Side-chain replacements in a nanobody against a Knr4/Smi1-like protein

The target was a Knr4/Smi1-like domain-containing protein from Pseudomonadota.

Target sequence: MLGKTTTQYHLTEGQLNGPAAASAVDGLSTRVGFALPESYIEFFKAHDGGEGFIGDGYIIFWRVEEVVDFNREYEVGTYAPGIFLFASNGGGEGYGFDTSDVAMPVVRVPFIGMDRQHAILVARDIPDLFAQLAEQDG

Starting nanobody, numbered sequentially along the chain: EVQLVESGGGLVQPGGSLRLSCAASGFTGSYIEDSWVRQAPGKGLEWIGRIDRSGSTDYNPSLQSLVTISRDNSKNTLYLQMNSLRAEDTATYYCARLALEGRFWKIYWGQGTTVTVSS

Backbone model:
Amino acid sequence: MLGKTTTQYHLTEGQLNGPAAASAVDGLSTRVGFALPESYIEFFKAHDGGEGFIGDGYIIFWRVEEVVDFNREYEVGTYAPGIFLFASNGGGEGYGFDTSDVAMPVVRVPFIGMDRQHAILVARDIPDLFAQLAEQDG
Amino acid sequence: EVQLVESGGGLVQPGGSLRLSCAASGFTGSYIEDSWVRQAPGKGLEWIGRIDRSGSTDYNPSLQSLVTISRDNSKNTLYLQMNSLRAEDTATYYCARLALEGRFWKIYWGQGTTVTVSS
Repeated sequence: MLGKTTTQYHLTEGQLNGPAAASAVDGLSTRVGFALPESYIEFFKAHDGGEGFIGDGYIIFWRVEEVVDFNREYEVGTYAPGIFLFASNGGGEGYGFDTSDVAMPVVRVPFIGMDRQHAILVARDIPDLFAQLAEQDG
Repeated sequence: EVQLVESGGGLVQPGGSLRLSCAASGFTGSYIEDSWVRQAPGKGLEWIGRIDRSGSTDYNPSLQSLVTISRDNSKNTLYLQMNSLRAEDTATYYCARLALEGRFWKIYWGQGTTVTVSS
């Protein structure tokens, strides 16, 4: 519990959880309806969500049993079609994959007034997201 | 029960000004921000701007010269000041609050208040 894991991801004032159940991870792309990025699947195999600071930014990764339901509750398919959210910044925005791009880069969108046109490119993938947030010391 | 109630709408002449209010009640947990959004007849929602707990604001660039958002914490009330109103500003104006419910940031909406800009 795993200060090494927190240090590896540059996480402070929080922690990443232990692994998600393998059966839940194996079924996730089917429940979602498209193949999720491999780096995200590997992230779940190590950590079923978690939260903390990376640099000046806070991040709350959703658990495997939450992520589909939270996308439904925000009506992401209606307001930002093609985006699949996986985390929040604790400050009114979600992080998600832009699934309209084959590379599925990570974008940030506001929860209120959510619209694809408000999406801001943040990172190429999950490992890059950690690196980008760690560089934000504002 | 949590509630957001807008008020201050009505008929205003072009070029006029109007201040809308949004009274918040019943919120016991954390929240991040309050926002104003509008919907003109037959149109989709248009985000106006937000104000966070520290008082920092962020606005739709197309509207930022016309609007100011503020909050009075002692009254738990959010305000939208609108100036130089035109017919295209006719809309129902809603406030919204993003508040924590478990691990989910839920959007609470008010009922809306209607502003009509007409001679």

Every structure and binding outcome described here was computed rather than measured.

Trial 1 made the replacements I32M and R103Y in the starting nanobody, the initial template. I32, in CDR1, lay against target G90 and G91. R103, in CDR3, formed salt bridges with target E51 and E66 and a hydrogen bond to the backbone of F61, while sitting near the like charge of target R63. Predicted binding was reduced, and the variant could not be placed reliably on the target. Losing the salt bridges was a plausible cause, although I32M may have contributed.

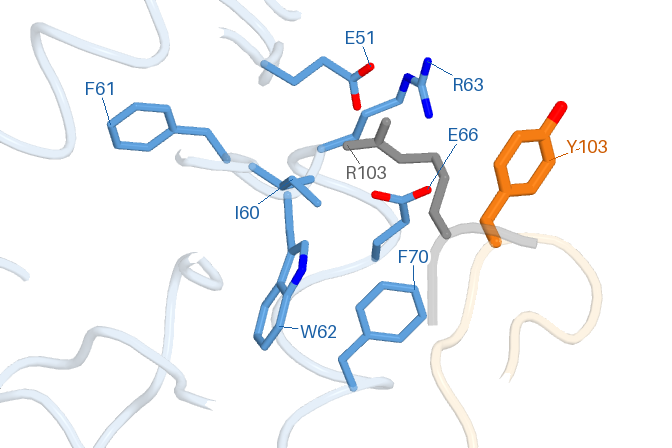
R103Y near target E51, R63 and E66, with the old side chain in gray, the new one in orange and target residues in blue. Here and below, any dashes link polar atoms that lie close in one sampled model; the text goes by what most predictions agree on, which may be fewer bonds.

Trial 2 paired R50A, at a CDR2 residue that only grazed target G91 and E93, with R103N at the salt-bridging arginine. The pair came out behind in the prediction, with no dependable bound structure. Asparagine is polar, but probably lacked the reach and charge to engage the target's glutamates.

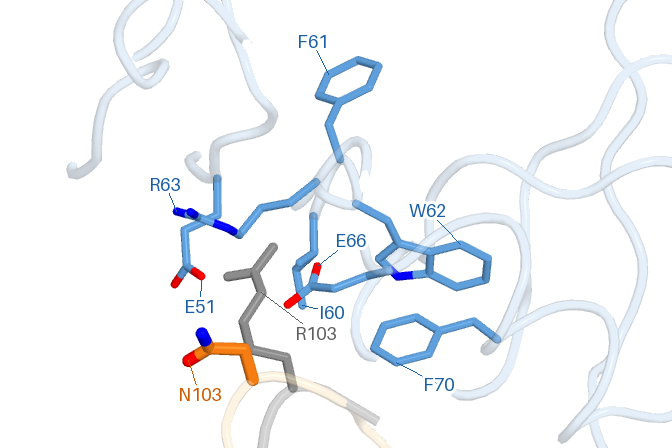
R103N beside target E51, F61, R63 and E66.

Trial 3 tested I107L alone, at a CDR3 residue resting on target I112. This was expected to reduce affinity. No trustworthy contacts were available to explain why, but since leucine and isoleucine differ only in branching, shape may have mattered here.

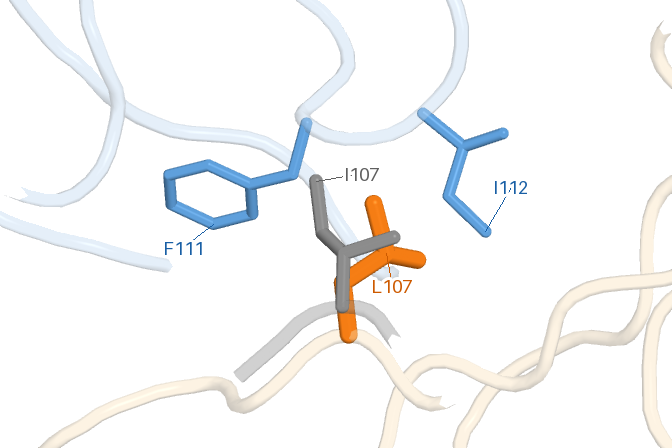
I107L with target F111 and I112.

Trial 4 combined L98R and W105L in CDR3. L98 touched target G92 and F111, while W105 lay against target G90 and F111 and made a backbone hydrogen bond to Y74. The variant was expected to be a weaker binder, and its position was uncertain. Either a charge beside the target's nonpolar F111 or the loss of the broad tryptophan ring could have been responsible.

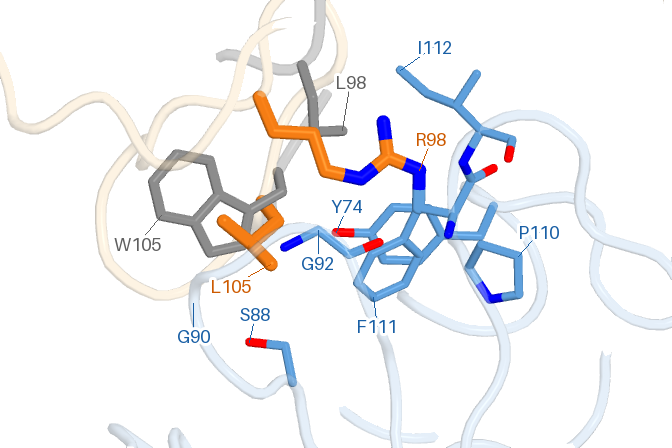
W105L and L98R among target Y74, G90, G92 and F111.

In trial 5, R103G removed the side chain that paired with target E51 and E66. Predicted binding fell, and no convincing complex emerged. This lone replacement isolated the arginine's value, which likely came from its charge pairing, though glycine may also have loosened the loop.

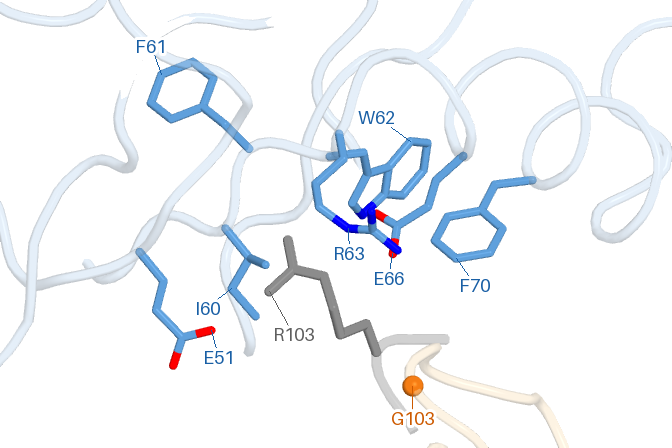
R103G near target E51, W62, R63 and E66.

Trial 6 introduced S35I and F104W. S35, in CDR1, touched target I112, and F104, in CDR3, nestled against F70, E73 and Y74 on a target helix. The design came out behind the template in the prediction and had no reliable placement. Both replacements added bulk, so crowding at either site was possible.

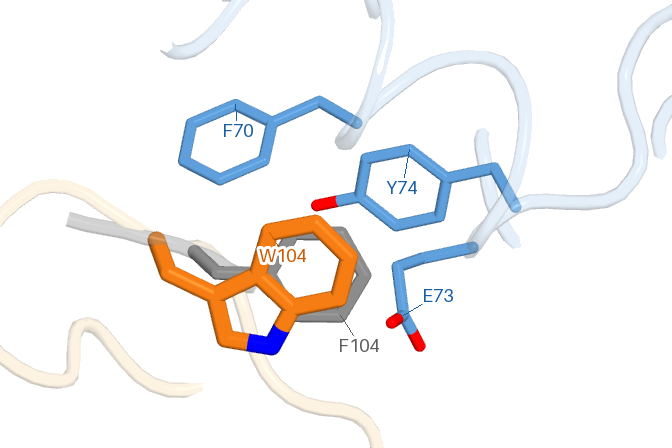
F104W against target F70, E73 and Y74.

Trial 7 applied L98Y and W105Y to the two residues that shared target F111 and touched G92 and G90, respectively. Together they were expected to reduce affinity, so the starting design remained the template. The new contacts could not be established; the tyrosines may have fitted this surface poorly.

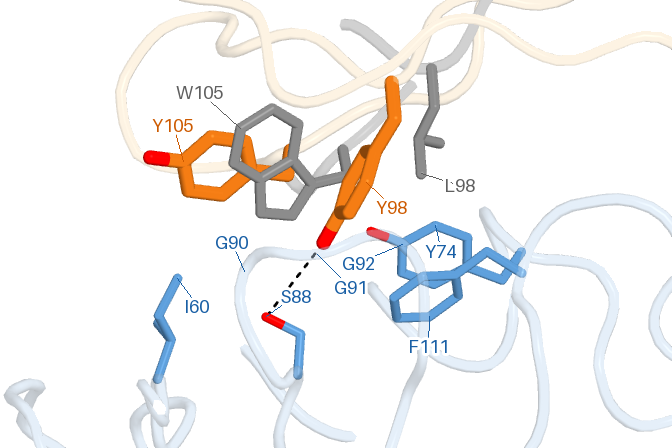
W105Y and L98Y with target Y74, G90, G92 and F111.

Trial 8 made I32N, R50K and K106R. I32 rested on target G90 and G91, R50 brushed target G91 and E93, and K106, in CDR3, had no consistent partner. Predicted binding improved, and all three replacements entered the template. N32 hydrogen-bonded to the backbone of target G90 and still touched G91, K50 bonded to the G91 backbone, and R106 formed a salt bridge with target E73. Binder R103 exchanged its links to target E51 and F61 for contact with I60 and a backbone hydrogen bond to W62. The added polar contacts probably helped, but no single replacement could be credited.

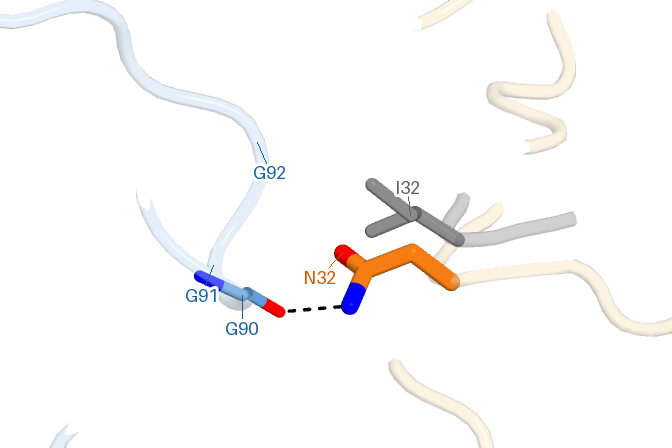
I32N beside target G90, G91 and G92.

Trial 9 brought N32I, D34E and F104Y to this new template. N32 bonded to the backbone of target G90, D34 in CDR1 made no lasting contact, and F104 sat against target F70, E73 and Y74. The variant was expected to be a far weaker binder, and its bound arrangement was unresolved. The tyrosine hydroxyl may have been hard to accommodate against the helix, although the other replacements clouded that reading.

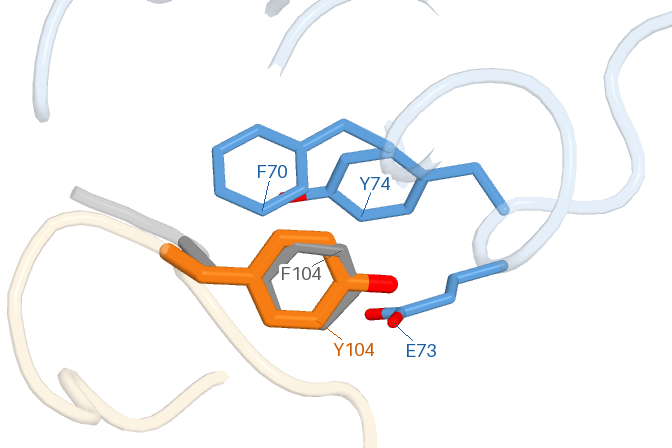
F104Y against target F70, E73 and Y74.

Trial 10 coupled N32I with W105F. N32 contacted target G90 and G91, while W105 now hydrogen-bonded to target S88, besides touching F111 and keeping its backbone bond to Y74. Predicted binding was greatly reduced. I32 touched only target G91. F105 kept the Y74 bond and met target G90 but lost S88 and F111, and binder K50 lost its bond to target G91. The missing hydrogen bonds and smaller ring were likely reasons.

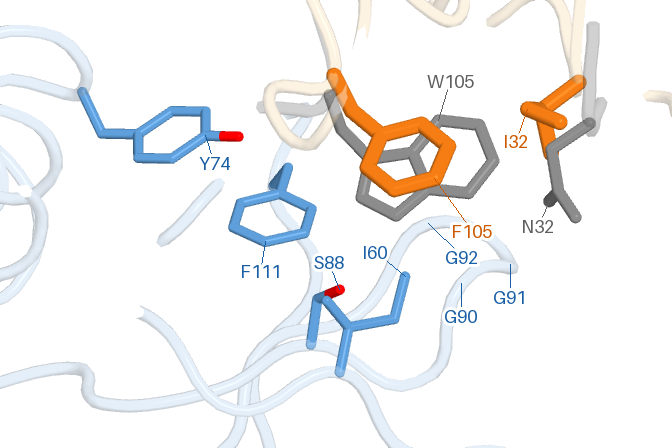
W105F and N32I among target Y74, S88, G90, G91 and F111.

Trial 11 changed only the ring lying against target F70, E73 and Y74, through F104I. It came out far behind in the prediction, without a credible bound structure. Isoleucine is also hydrophobic, which suggested that this aromatic patch favored phenylalanine's particular size and flat shape.

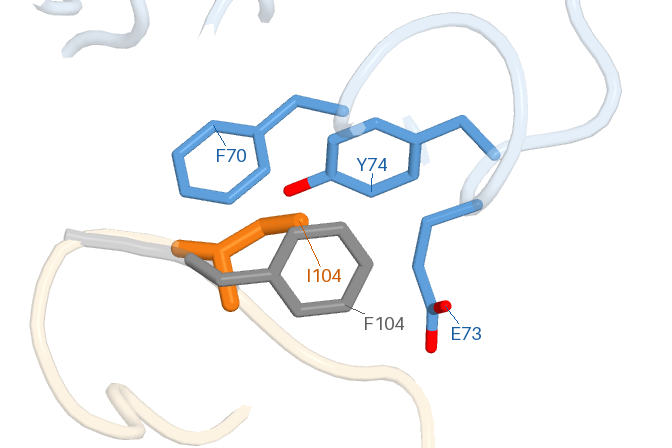
F104I with target F70, E73 and Y74.

Trial 12 joined A99V, at a CDR3 position with no stable target contact, to W105E, at the tryptophan engaging target Y74, S88 and F111. The pair was expected to enhance affinity and was carried into the template. V99 likewise found no steady partner. E105 retained the tryptophan's partners and added hydrogen bonds to the backbone of target G90, G91 and G92, although binder K50 lost its bond to G91 and binder W109 its contact with target I112. Glycine-rich loops often expose backbone NH groups that can cradle a carboxylate. That was a plausible source of the gain, though V99 was never tested separately.

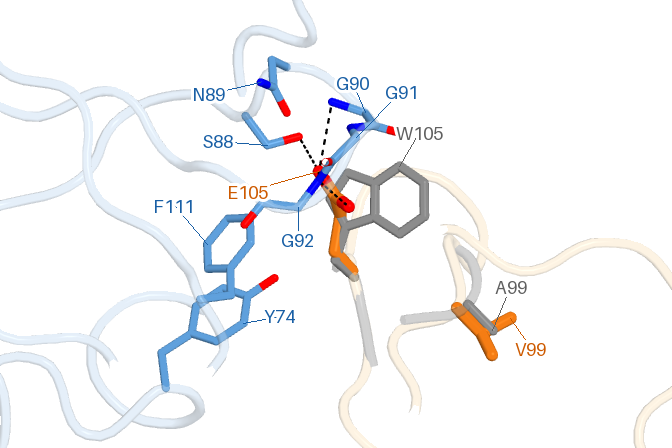
W105E and A99V near target Y74, S88, G90, G91 and G92.

Trial 13 made E105F, replacing the glutamate bonded to target S88 and the glycine loop. The result was expected to be a weaker binder. F105 touched target S88, G90 and F111 and preserved the backbone bond to Y74, but the other hydrogen bonds disappeared. Filling the space apparently could not substitute for them.

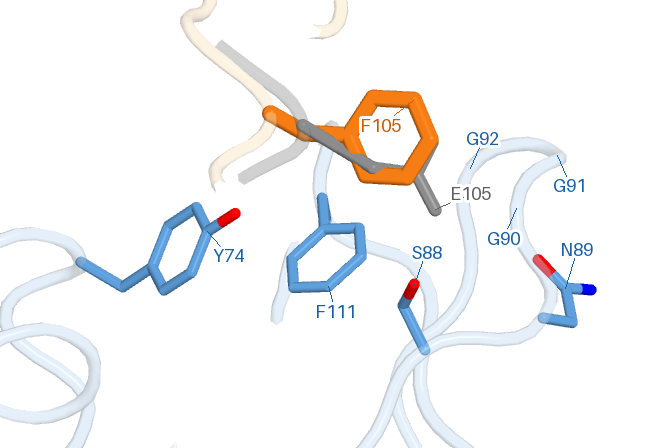
E105F beside target S88, G90, G91, G92 and F111.

Trial 14 combined N32S, L98Q and I107R. N32 bonded to target G90, while L98 and I107 both covered target F111 and I112, with L98 also reaching G92. Predicted binding dropped sharply. S32 touched target G91 and bonded to the G92 backbone, Q98 lost target G92, and R107 lost target F111. Placing polar and charged groups on a hydrophobic patch probably hurt, but the individual effects were not separated.

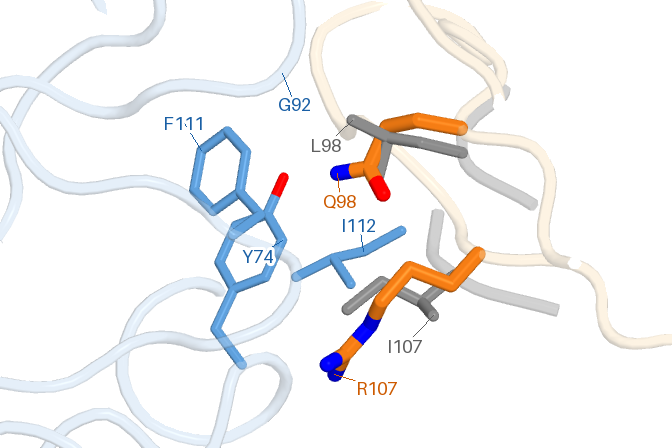
L98Q and I107R with target Y74, G92, F111 and I112.

Trial 15 tested E105Q, turning the carboxylate held by target S88 and the glycine loop into an amide. Predicted binding was essentially unchanged, and the template kept E105. Q105 maintained hydrogen bonds with target Y74, G90 and G91 and touched F111, though the bonds to S88 and G92 were gone. Hydrogen bonding to the loop thus seemed more important than negative charge.

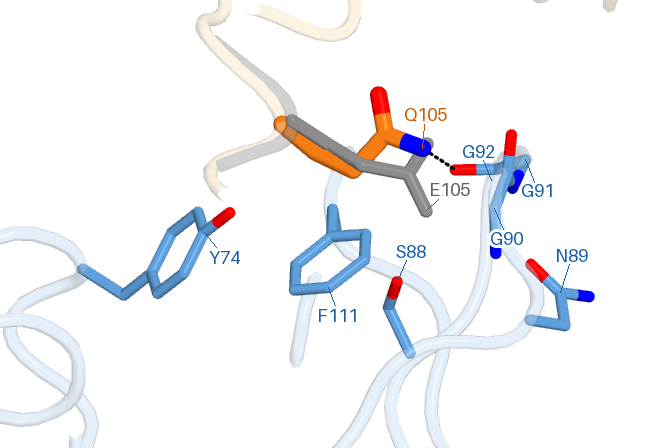
E105Q among target Y74, S88, G90, G91 and G92.

Trial 16 made N32I alone, at the asparagine that bonded to target G90 and touched G91. It came out ahead in the prediction and became the template. I32 kept the G91 contact without the hydrogen bond, so the contacts did not explain the gain. The result hinted that the accompanying replacements drove the outcomes of trials 8, 9 and 10, although the arrival of E105 at the same target loop could have changed what suited position 32.

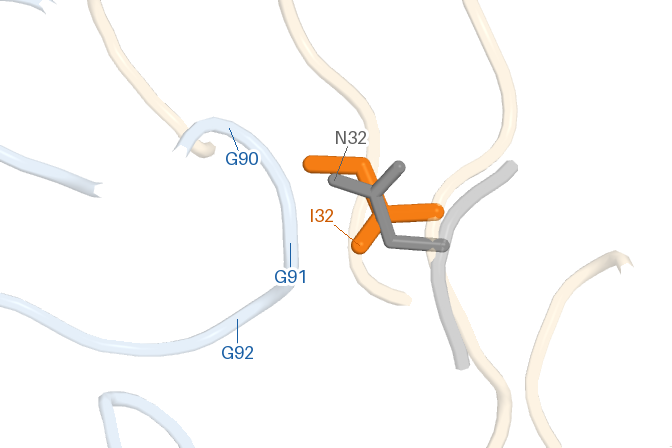
N32I beside target G90, G91 and G92.

The best design overall carried R50K, A99V, W105E and K106R, with position 32 back to its original isoleucine. It was expected to be a far stronger binder than the start, and its interface was modelled with confidence.

Final nanobody sequence: EVQLVESGGGLVQPGGSLRLSCAASGFTGSYIEDSWVRQAPGKGLEWIGKIDRSGSTDYNPSLQSLVTISRDNSKNTLYLQMNSLRAEDTATYYCARLVLEGRFERIYWGQGTTVTVSS

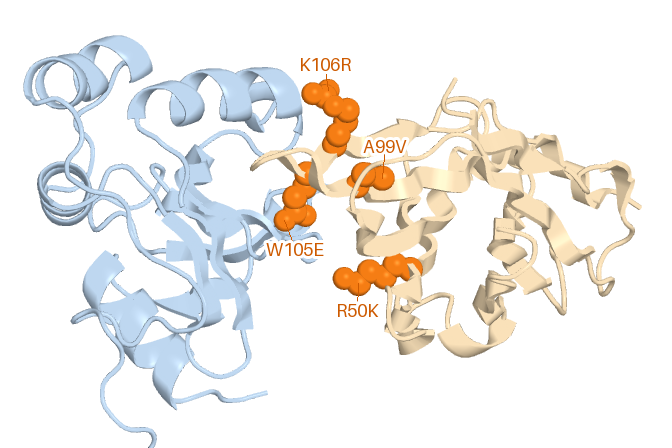
The whole final complex, with the target in pale blue, the binder in pale orange and side chains that differ from the start as orange spheres.

Against this target, the predictions favored an interface carried mainly by CDR3. At binder position 103 they favored arginine, paired with target E66, and at 104 phenylalanine, against the helix bearing target F70 and Y74. Position 105 did best with glutamate or glutamine hydrogen-bonding to the target's glycine loop. Binder L98 and I107 supplied nonpolar cover for target F111 and I112, and isoleucine was preferred over asparagine at 32 once E105 was present. Binder R106 added a salt bridge to target E73, although its benefit, like those of K50 and V99, was never isolated. The predictions argued most directly against glycine at 103, isoleucine at 104, phenylalanine at 105 and leucine at 107. Less certainly, because the replacements came in groups, they disfavored other neutral residues at 103, larger rings at 104, and polar or charged side chains at 98 and 107.